# Side-chain swaps in a minibinder against a Bifidobacterium ImmA/IrrE metallo-endopeptidase

The site on this target, an ImmA/IrrE family metallo-endopeptidase from Bifidobacterium, poses a mixed chemical problem. Its strands expose nonpolar and aromatic side chains beside loops carrying both positive and negative charges. A binder must cover the former without burying the latter unpartnered.

Target sequence: MGRFVWEDAREQARQVLDDAWDQTLPVDIDSISRASGVIPYLVDLPDSKSGMLIKRRDKKSARSYIARNDPEVRRRFTCAHELGHYRERMMADDSEYGFEDEFFDRKNVRRSDYFPHEFFADEFAGAVLMPEVKINEFKELGMTPEQMAEKFNVSVSAVRHRLAALKNHPTPKNRRMNNGE

Starting 65-residue minibinder: NVEEYNAPAELTFYAAIRILKDYGSNRLLAIVEKLFEQFKQSKDQKEKERLYEEGLNILDEVLDQ

Predicted starting complex, target first:
Amino acid sequence: MGRFVWEDAREQARQVLDDAWDQTLPVDIDSISRASGVIPYLVDLPDSKSGMLIKRRDKKSARSYIARNDPEVRRRFTCAHELGHYRERMMADDSEYGFEDEFFDRKNVRRSDYFPHEFFADEFAGAVLMPEVKINEFKELGMTPEQMAEKFNVSVSAVRHRLAALKNHPTPKNRRMNNGE
Amino acid sequence: NVEEYNAPAELTFYAAIRILKDYGSNRLLAIVEKLFEQFKQSKDQKEKERLYEEGLNILDEVLDQ
């Protein structure tokens, strides 16, 4: 049975959290991104664009560029979203490719439906910024989406989307950390 | 396609200009601003690619410290 996009996105989020998250909230997405090989920069972008990711073929680190004028909760989500694009591409075992070089369109041809890649990046961002273990803890405490948004430093809309995603697509049992581990 | 290539390149120039305002010199900033104007006005795809690569090379020199 093949894996769903949301399963892959959550597994990648789990890996970056396991590697670099200090267990505190709000999740320090800048530090996690840097530890994962993507250096974020606040820049001026056109009003229609929140961010982008560039990986040059022969550079070890990728760079994300995040709209300086977006609100903080949006900048944090954009930072996580661009890291998601990076992790998706690294999952394809193409560590020597660059997004900006002349071969970028060859990769895009294989991914002619743009929606699955944005879906991956959004699912990844939600999972990194709102770790499932903390979602479960806050649900047991009876917290509202508004209270959770404050703890995570994300929008209420992002919390509501995360809760709906987890309800509609529960994490498979064999991929969760059991109690006592 | 050309539109998909041009959009990422324009975003890179916007980013380079901001980074050079924060970390670079006025000389490098002026160079990149001129490259960006030439990029926007060029109708030759190979010239646009050259201008883009030159802008990236300048950005790399500032950031690869």
């Amino acid at each position: 049975m093949g894996r769903f996009v949301w399963e892959d996105a959550r597994e990648q989020a789990r890996q970056v959290l396991d590697d670099a998250w200090d267990q505190t909230l709000p999740v320090d997405i800048d530090s996690i991104s840097r530890a994962s090989g993507v250096i974020p920069y606040l820049v001026d972008l056109p009003d229609s664009k929140s961010g982008m990711l560039i990986k040059r073929r022969d550079k070890k680190s990728a760079r994300s560029y995040i709209a300086r004028n977006d609100p903080e909760v949006r900048r944090r989500f954009t930072c996580a979203h661009e890291l998601g694009h990076y992790r998706e591409r690294m999952m394809a075992d193409d560590s020597e490719y660059g997004f900006e070089d002349e071969f970028f369109d060859r990769k895009n041809v294989r991914r002619s439906d743009y929606f699955p890649h944005e879906f991956f990046a959004d699912e990844f961002a939600g999972a990194v910024l709102m770790p499932e273990v903390k979602i479960n803890e806050f649900k047991e405490l009876g917290m509202t989406p508004e209270q959770m948004a404050e703890k995570f430093n994300v929008s209420v809309s992002a919390v509501r989307h995360r809760l709906a995603a987890l309800k509609n697509h529960p994490t498979p049992k064999n991929r969760r950390m059991n109690n006592g581990e | 396609n050309v539109e998909e290539y041009n959009a990422p390149a324009e975003l890179t120039f916007y980013a380079a200009i901001r980074i050079l305002k924060d970390y670079g010199s006025n000389r490098l900033l002026a160079i990149v601003e001129k490259l960006f104007e030439q990029f926007k006005q060029s109708k030759d795809q190979k010239e646009k690619e050259r201008l883009y690569e030159e802008g990236l090379n300048i950005l790399d020199e500032v950031l690869d410290q």

All structures and outcomes here are computed predictions, untested by experiment. The binder meets the target through helices 1 and 3. Each mutant carries swaps in the binder and is built on, and compared with, the incumbent, the best design so far.

## The strand face and its borders

The first mutant carries T12F, in helix 1, where threonine only grazes target Met52 and Ile54. According to the model, this swap likely enhances binding greatly, and the mutant becomes the incumbent. Phe12 rests against target Ile54, and binder Leu59 gains contact with target Tyr65. The ring probably covers nonpolar surface that threonine hardly reaches.

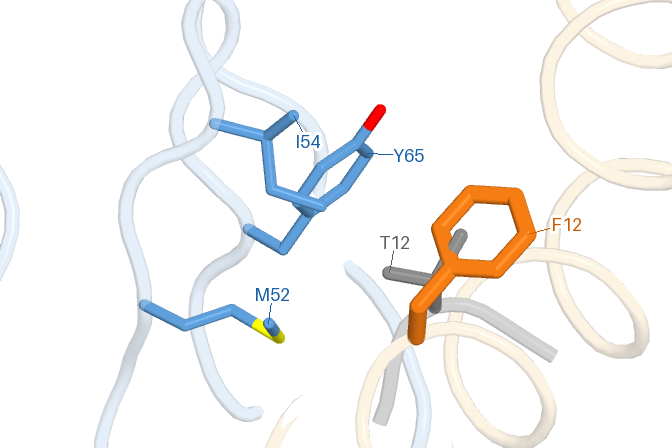
T12F with target Met52, Ile54 and Tyr65, showing the old side chain in gray, the new in orange and target residues in blue. The close-ups each come from a single predicted structure, whose polar contacts are dashed; some don't hold up in repeat predictions, and the text doesn't count them.

Y52F+L63F alters helix 3, where Tyr52 brushes target Ile54 and Leu63 lies against target Tyr41 and Arg63. Modelled in complex, this mutant appears a much weaker binder and is set aside. Phe52 meets target Phe103 and Phe104, while Phe63 keeps leucine's partners. In helix 1, however, Leu11 loses target Met52, and Ala15 loses target Val43 and Tyr65, suggesting that the new packing unseats that helix.

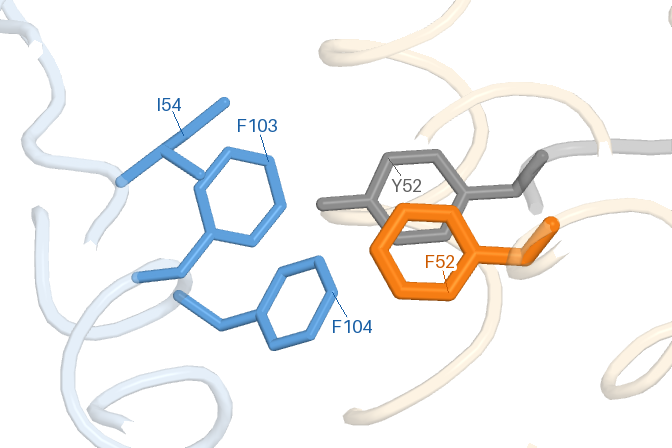
Y52F with target Ile54, Phe103 and Phe104.

Consider P8F+L28K. Binder Pro8, in helix 1, skims target Met52, while Leu28, in helix 2, has no lasting target contact. The pair is predicted to help binding and is carried forward. Phe8 lies on target Met52 and Ile54, and Lys28 stays off the interface. Added nonpolar packing is a plausible cause, although neither swap is tried alone.

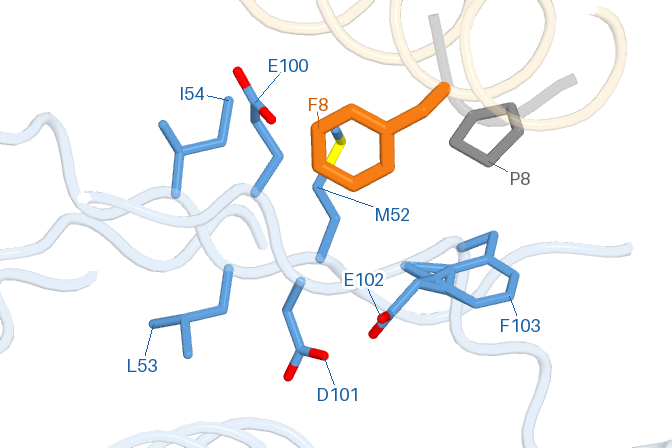
P8F with target Met52, Leu53, Ile54 and Glu100 through Phe103.

A15T+R18E+D60L spans both contacting helices. Binder Ala15 sits on target Val43 and Tyr65. Arg18 touches target Val43 and pairs with Asp44, close to the target's like-charged Arg68. Asp60 forms salt bridges with target Arg56, Lys59 and Arg63. With these swaps, the predicted verdict is severe impairment, and the incumbent stands. The binder adopts a different pose, with Thr15 and Glu18 at target Lys49, Glu18 also hydrogen-bonded to target Ser48, and Leu60 on target Arg56 and Tyr65. Crowding at position 15 or the lost salt bridges could each contribute.

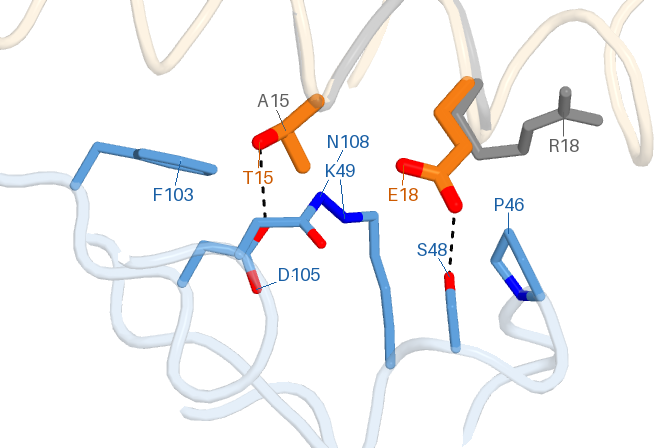
R18E and A15T with target Pro46, Ser48 and Lys49, the old binder overlaid on the new pose.

## The charged loops and neighbouring strands

Y52R replaces the binder tyrosine that lightly touches target Ile54. The model indicates that it likely diminishes binding, so it is dropped. Arg52 forms a salt bridge with target Glu102, which may not repay the cost of desolvating and ordering a flexible, charged side chain.

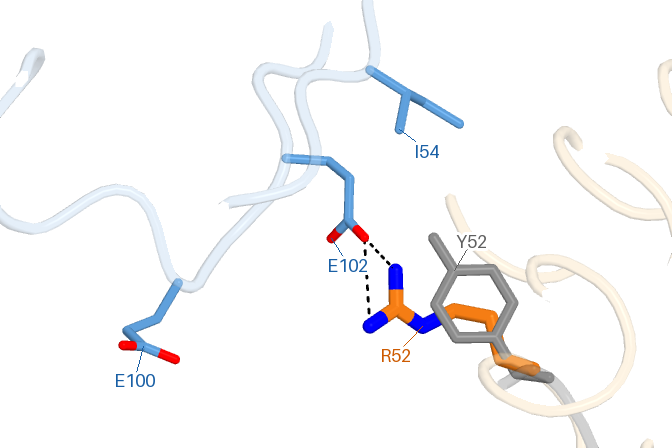
Y52R with target Ile54, Glu100 and Glu102.

R18W+Y52K changes the same tyrosine along with the binder arginine lying against target Val43, Asp44 and Arg68. In the modelled complex, this mutant seems a far weaker binder and is not kept. Trp18 retains those neighbours and hydrogen-bonds to the backbone of target Leu42, but the salt bridge to Asp44 is gone. Lys52 pairs with target Glu102, as Arg52 does, so either swap may share in the decline.

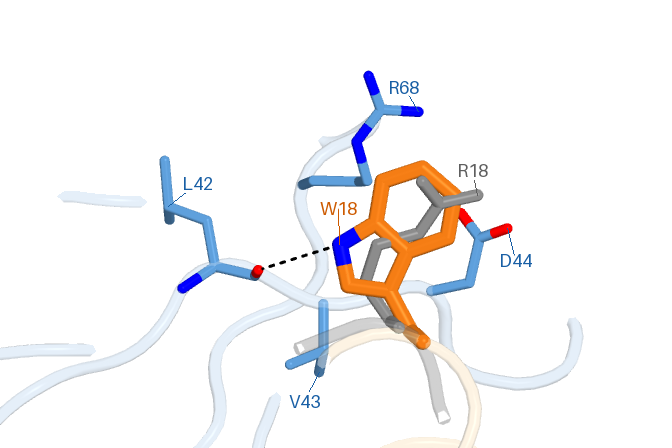
R18W with target Leu42, Val43, Asp44 and Arg68.

Next comes F8W+R18W, which again replaces the arginine paired with target Asp44 and enlarges the ring on target Met52 and Ile54. It is expected to hurt binding, and the incumbent remains. Trp8 keeps Met52 but loses Ile54, while Trp18 makes the same contacts as before. The bulkier rings may fit less well, though their effects cannot be separated.

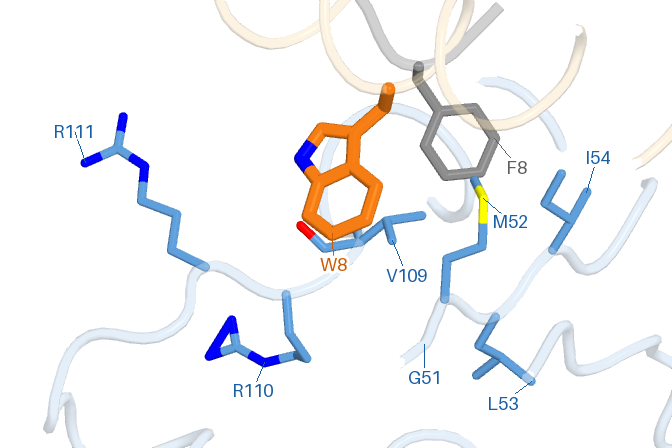
F8W with target Gly51 through Ile54 and Val109 through Arg111.

In E53R+N57D+L63E, all on helix 3, the original Glu53 and Asn57 engage target Arg56 by salt bridge and hydrogen bond respectively, and Leu63 covers target Tyr41 and Arg63. If these swaps are introduced, the computed result is a large impairment, so none is retained. Arg53, Asp57 and Glu63 pair with target Asp101, Arg56 and Arg63 respectively, and position 63 trades target Tyr41 for Ile39. Meanwhile, binder Leu59 leaves target Tyr65, and binder Asp60 and Asp64 lose their respective bridges to target Lys59 and Arg63. The new charge pairs seem to displace a better arrangement.

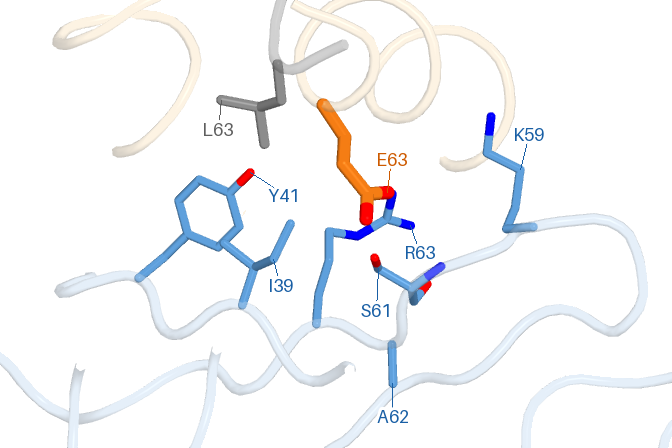
L63E with target Ile39, Tyr41, Lys59 and Arg63.

## The binder's aromatic contacts

F12G+Y52N removes the binder rings near target Ile54, which Phe12 presses against and Tyr52 only brushes. By the model's account, the pair likely diminishes binding, and it is discarded. Gly12 scarcely reaches target Met52, and Asn52 has no stable partner. Binder Leu59 also loses target Tyr65, and Asp64 its bridge to target Arg63. Uncovering Ile54 is a plausible cost, as is glycine's tendency to destabilize helices.

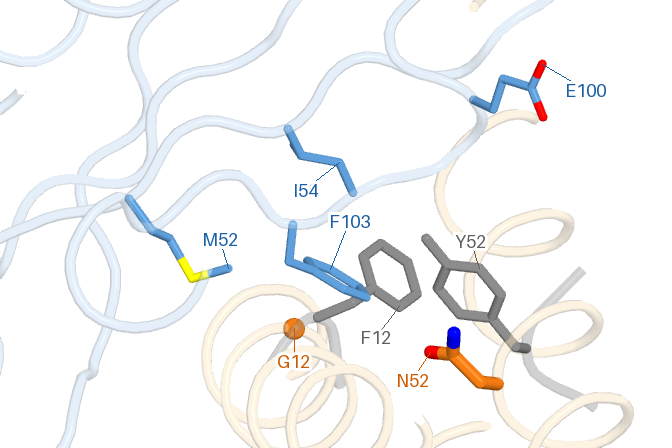
Y52N and F12G with target Met52, Ile54, Glu100 and Phe103.

Y14L replaces a helix 1 tyrosine resting on target Pro46. The modelled mutant seems about equal as a binder, so Tyr14 stays. Leu14 keeps the proline contact, and binder Leu11 gains target Leu45. This loop contact apparently does not require a ring.

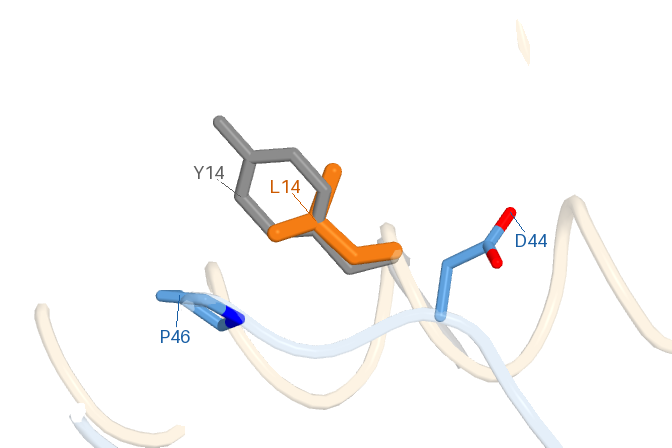
Y14L with target Asp44 and Pro46.

Take Y23F, which removes the hydroxyl from a helix 1 tyrosine touching target Tyr41. It is predicted to leave binding essentially unchanged and is not adopted. Phe23 has no persistent target contact, suggesting that this interaction contributes little.

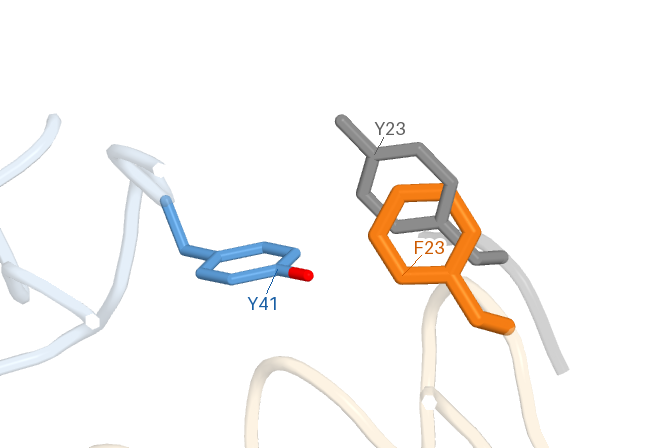
Y23F with target Tyr41.

## Helix 1 and its helix 3 neighbours

F8R+R18S+I58T replaces the ring on target Met52 and Ile54, the arginine beside target Asp44 and Arg68, and a helix 3 isoleucine with no regular target contact. With these swaps in place, the predicted verdict is improvement, and the mutant becomes the incumbent. Arg8 only skims target Met52, Leu53, Phe103 and Asp105, and Thr58 stays off the interface. Ser18 hydrogen-bonds to target Arg68 and the backbone of target Asp44, while binder Leu11 gains target Leu45. Trading charge repulsion for hydrogen bonds may outweigh the lost ring and salt bridge, but no swap can be credited individually.

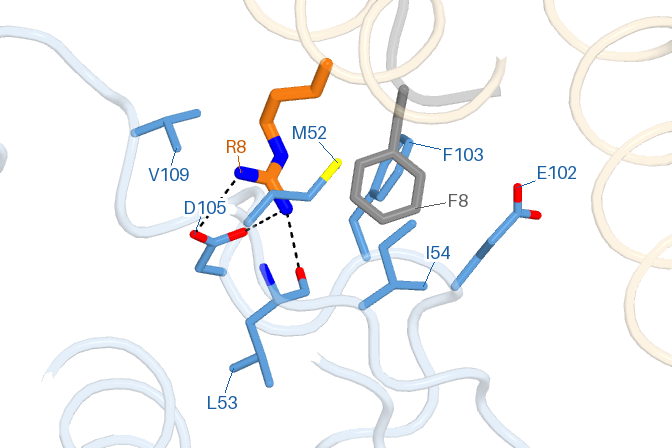
F8R with target Met52, Leu53, Phe103 and Asp105.

F12I+E53K changes the ring on target Ile54 and reverses the charge paired with target Arg56. The model suggests that binding likely falls sharply, so the incumbent holds. Ile12 still contacts Ile54 and adds target Met52, but binder Leu11 loses target Leu45. Lys53 gives up the salt bridge and only grazes target Glu100 and Asp101. The charge reversal is a reasonable suspect, although β-branched isoleucine may also suit the helix less well.

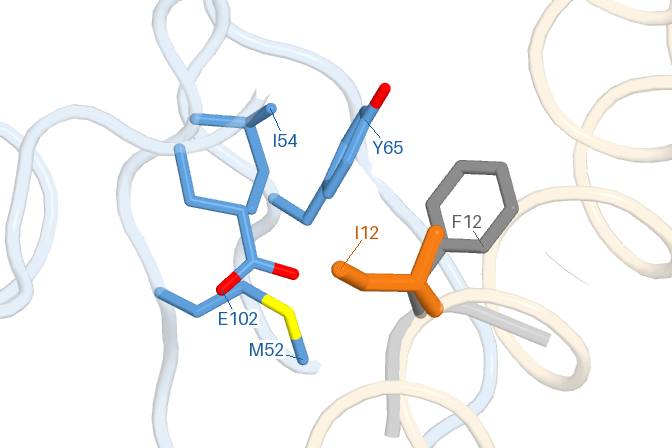
F12I with target Met52, Ile54, Tyr65 and Glu102.

A15R puts a long, charged side chain where the binder's methyl group meets target Val43 and Tyr65. Modelled with the target, it appears a far weaker binder and is rejected. The mutant cannot be placed reliably, so its contacts are unknown. Arginine probably cannot fit this close, nonpolar spot.

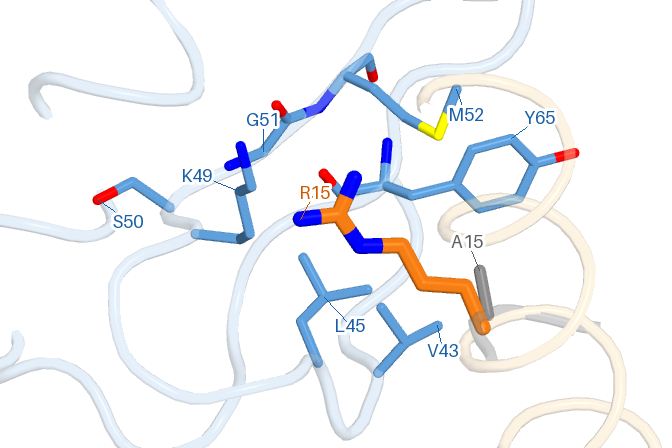
A15R overlaid on the earlier design's pose, with target Val43, Leu45, Met52 and Tyr65.

Turning to S18D+L59A, binder Ser18 hydrogen-bonds to target Asp44 and Arg68, while Leu59, in helix 3, lightly touches target Arg63 and Tyr65. The pair is predicted to hurt binding greatly and is not kept. Asp18 retains the backbone hydrogen bond and forms a salt bridge with target Arg68, but sits near the target's like-charged Asp44. Ala59 makes no lasting contact, and binder Ile19 loses target Tyr65. Repulsion and looser packing may both contribute.

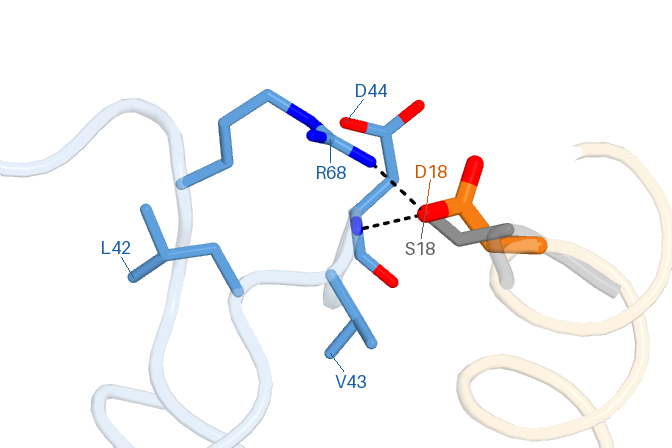
S18D with target Leu42, Val43, Asp44 and Arg68.

## The interface as a whole

The best design overall is P8R+T12F+R18S+L28K+I58T relative to the start. It is predicted to bind far better than the starting design, and its interface is modelled with confidence.

Final sequence: NVEEYNARAELFFYAAISILKDYGSNRKLAIVEKLFEQFKQSKDQKEKERLYEEGLNTLDEVLDQ

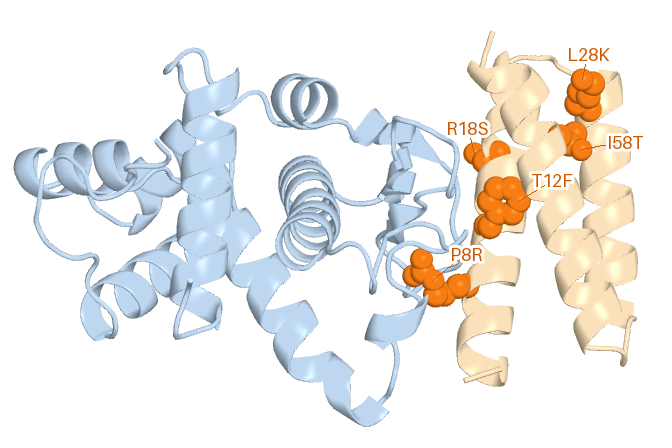
The final complex, with the target in pale blue, the binder in pale orange and side chains that differ from the start as orange spheres.

On binder helix 1, the predictions favor a nonpolar face: Phe12 on target Ile54, a small Ala15 on target Val43 and Tyr65, Leu11 by target Leu45 and Met52, and Ile19 by target Tyr41 and Tyr65. Single swaps support the choices at positions 12 and 15 most directly. At binder position 18, between target Asp44 and Arg68, a small, neutral hydrogen-bonding residue appears preferable to charge or bulk, though that evidence comes from combined swaps. Binder Asp22 supplies the countercharge to Arg68.

On helix 3, the predictions favor acidic Glu53, Asp60 and Asp64 facing the target's basic patch of Arg56, Lys59 and Arg63, supported by binder Asn57 and by packing from Tyr52, Leu56 and Leu63. Elsewhere, binder positions 14 and 23 tolerate the nonpolar replacements tried, and position 8 need not be aromatic.

The predictions disfavor arginine at binder positions 15 and 52, as well as combinations that remove Phe12, strip helix 3 of Glu53 or Asp60, or loosen packing on target Tyr65. A new salt bridge alone is no assurance of better predicted binding.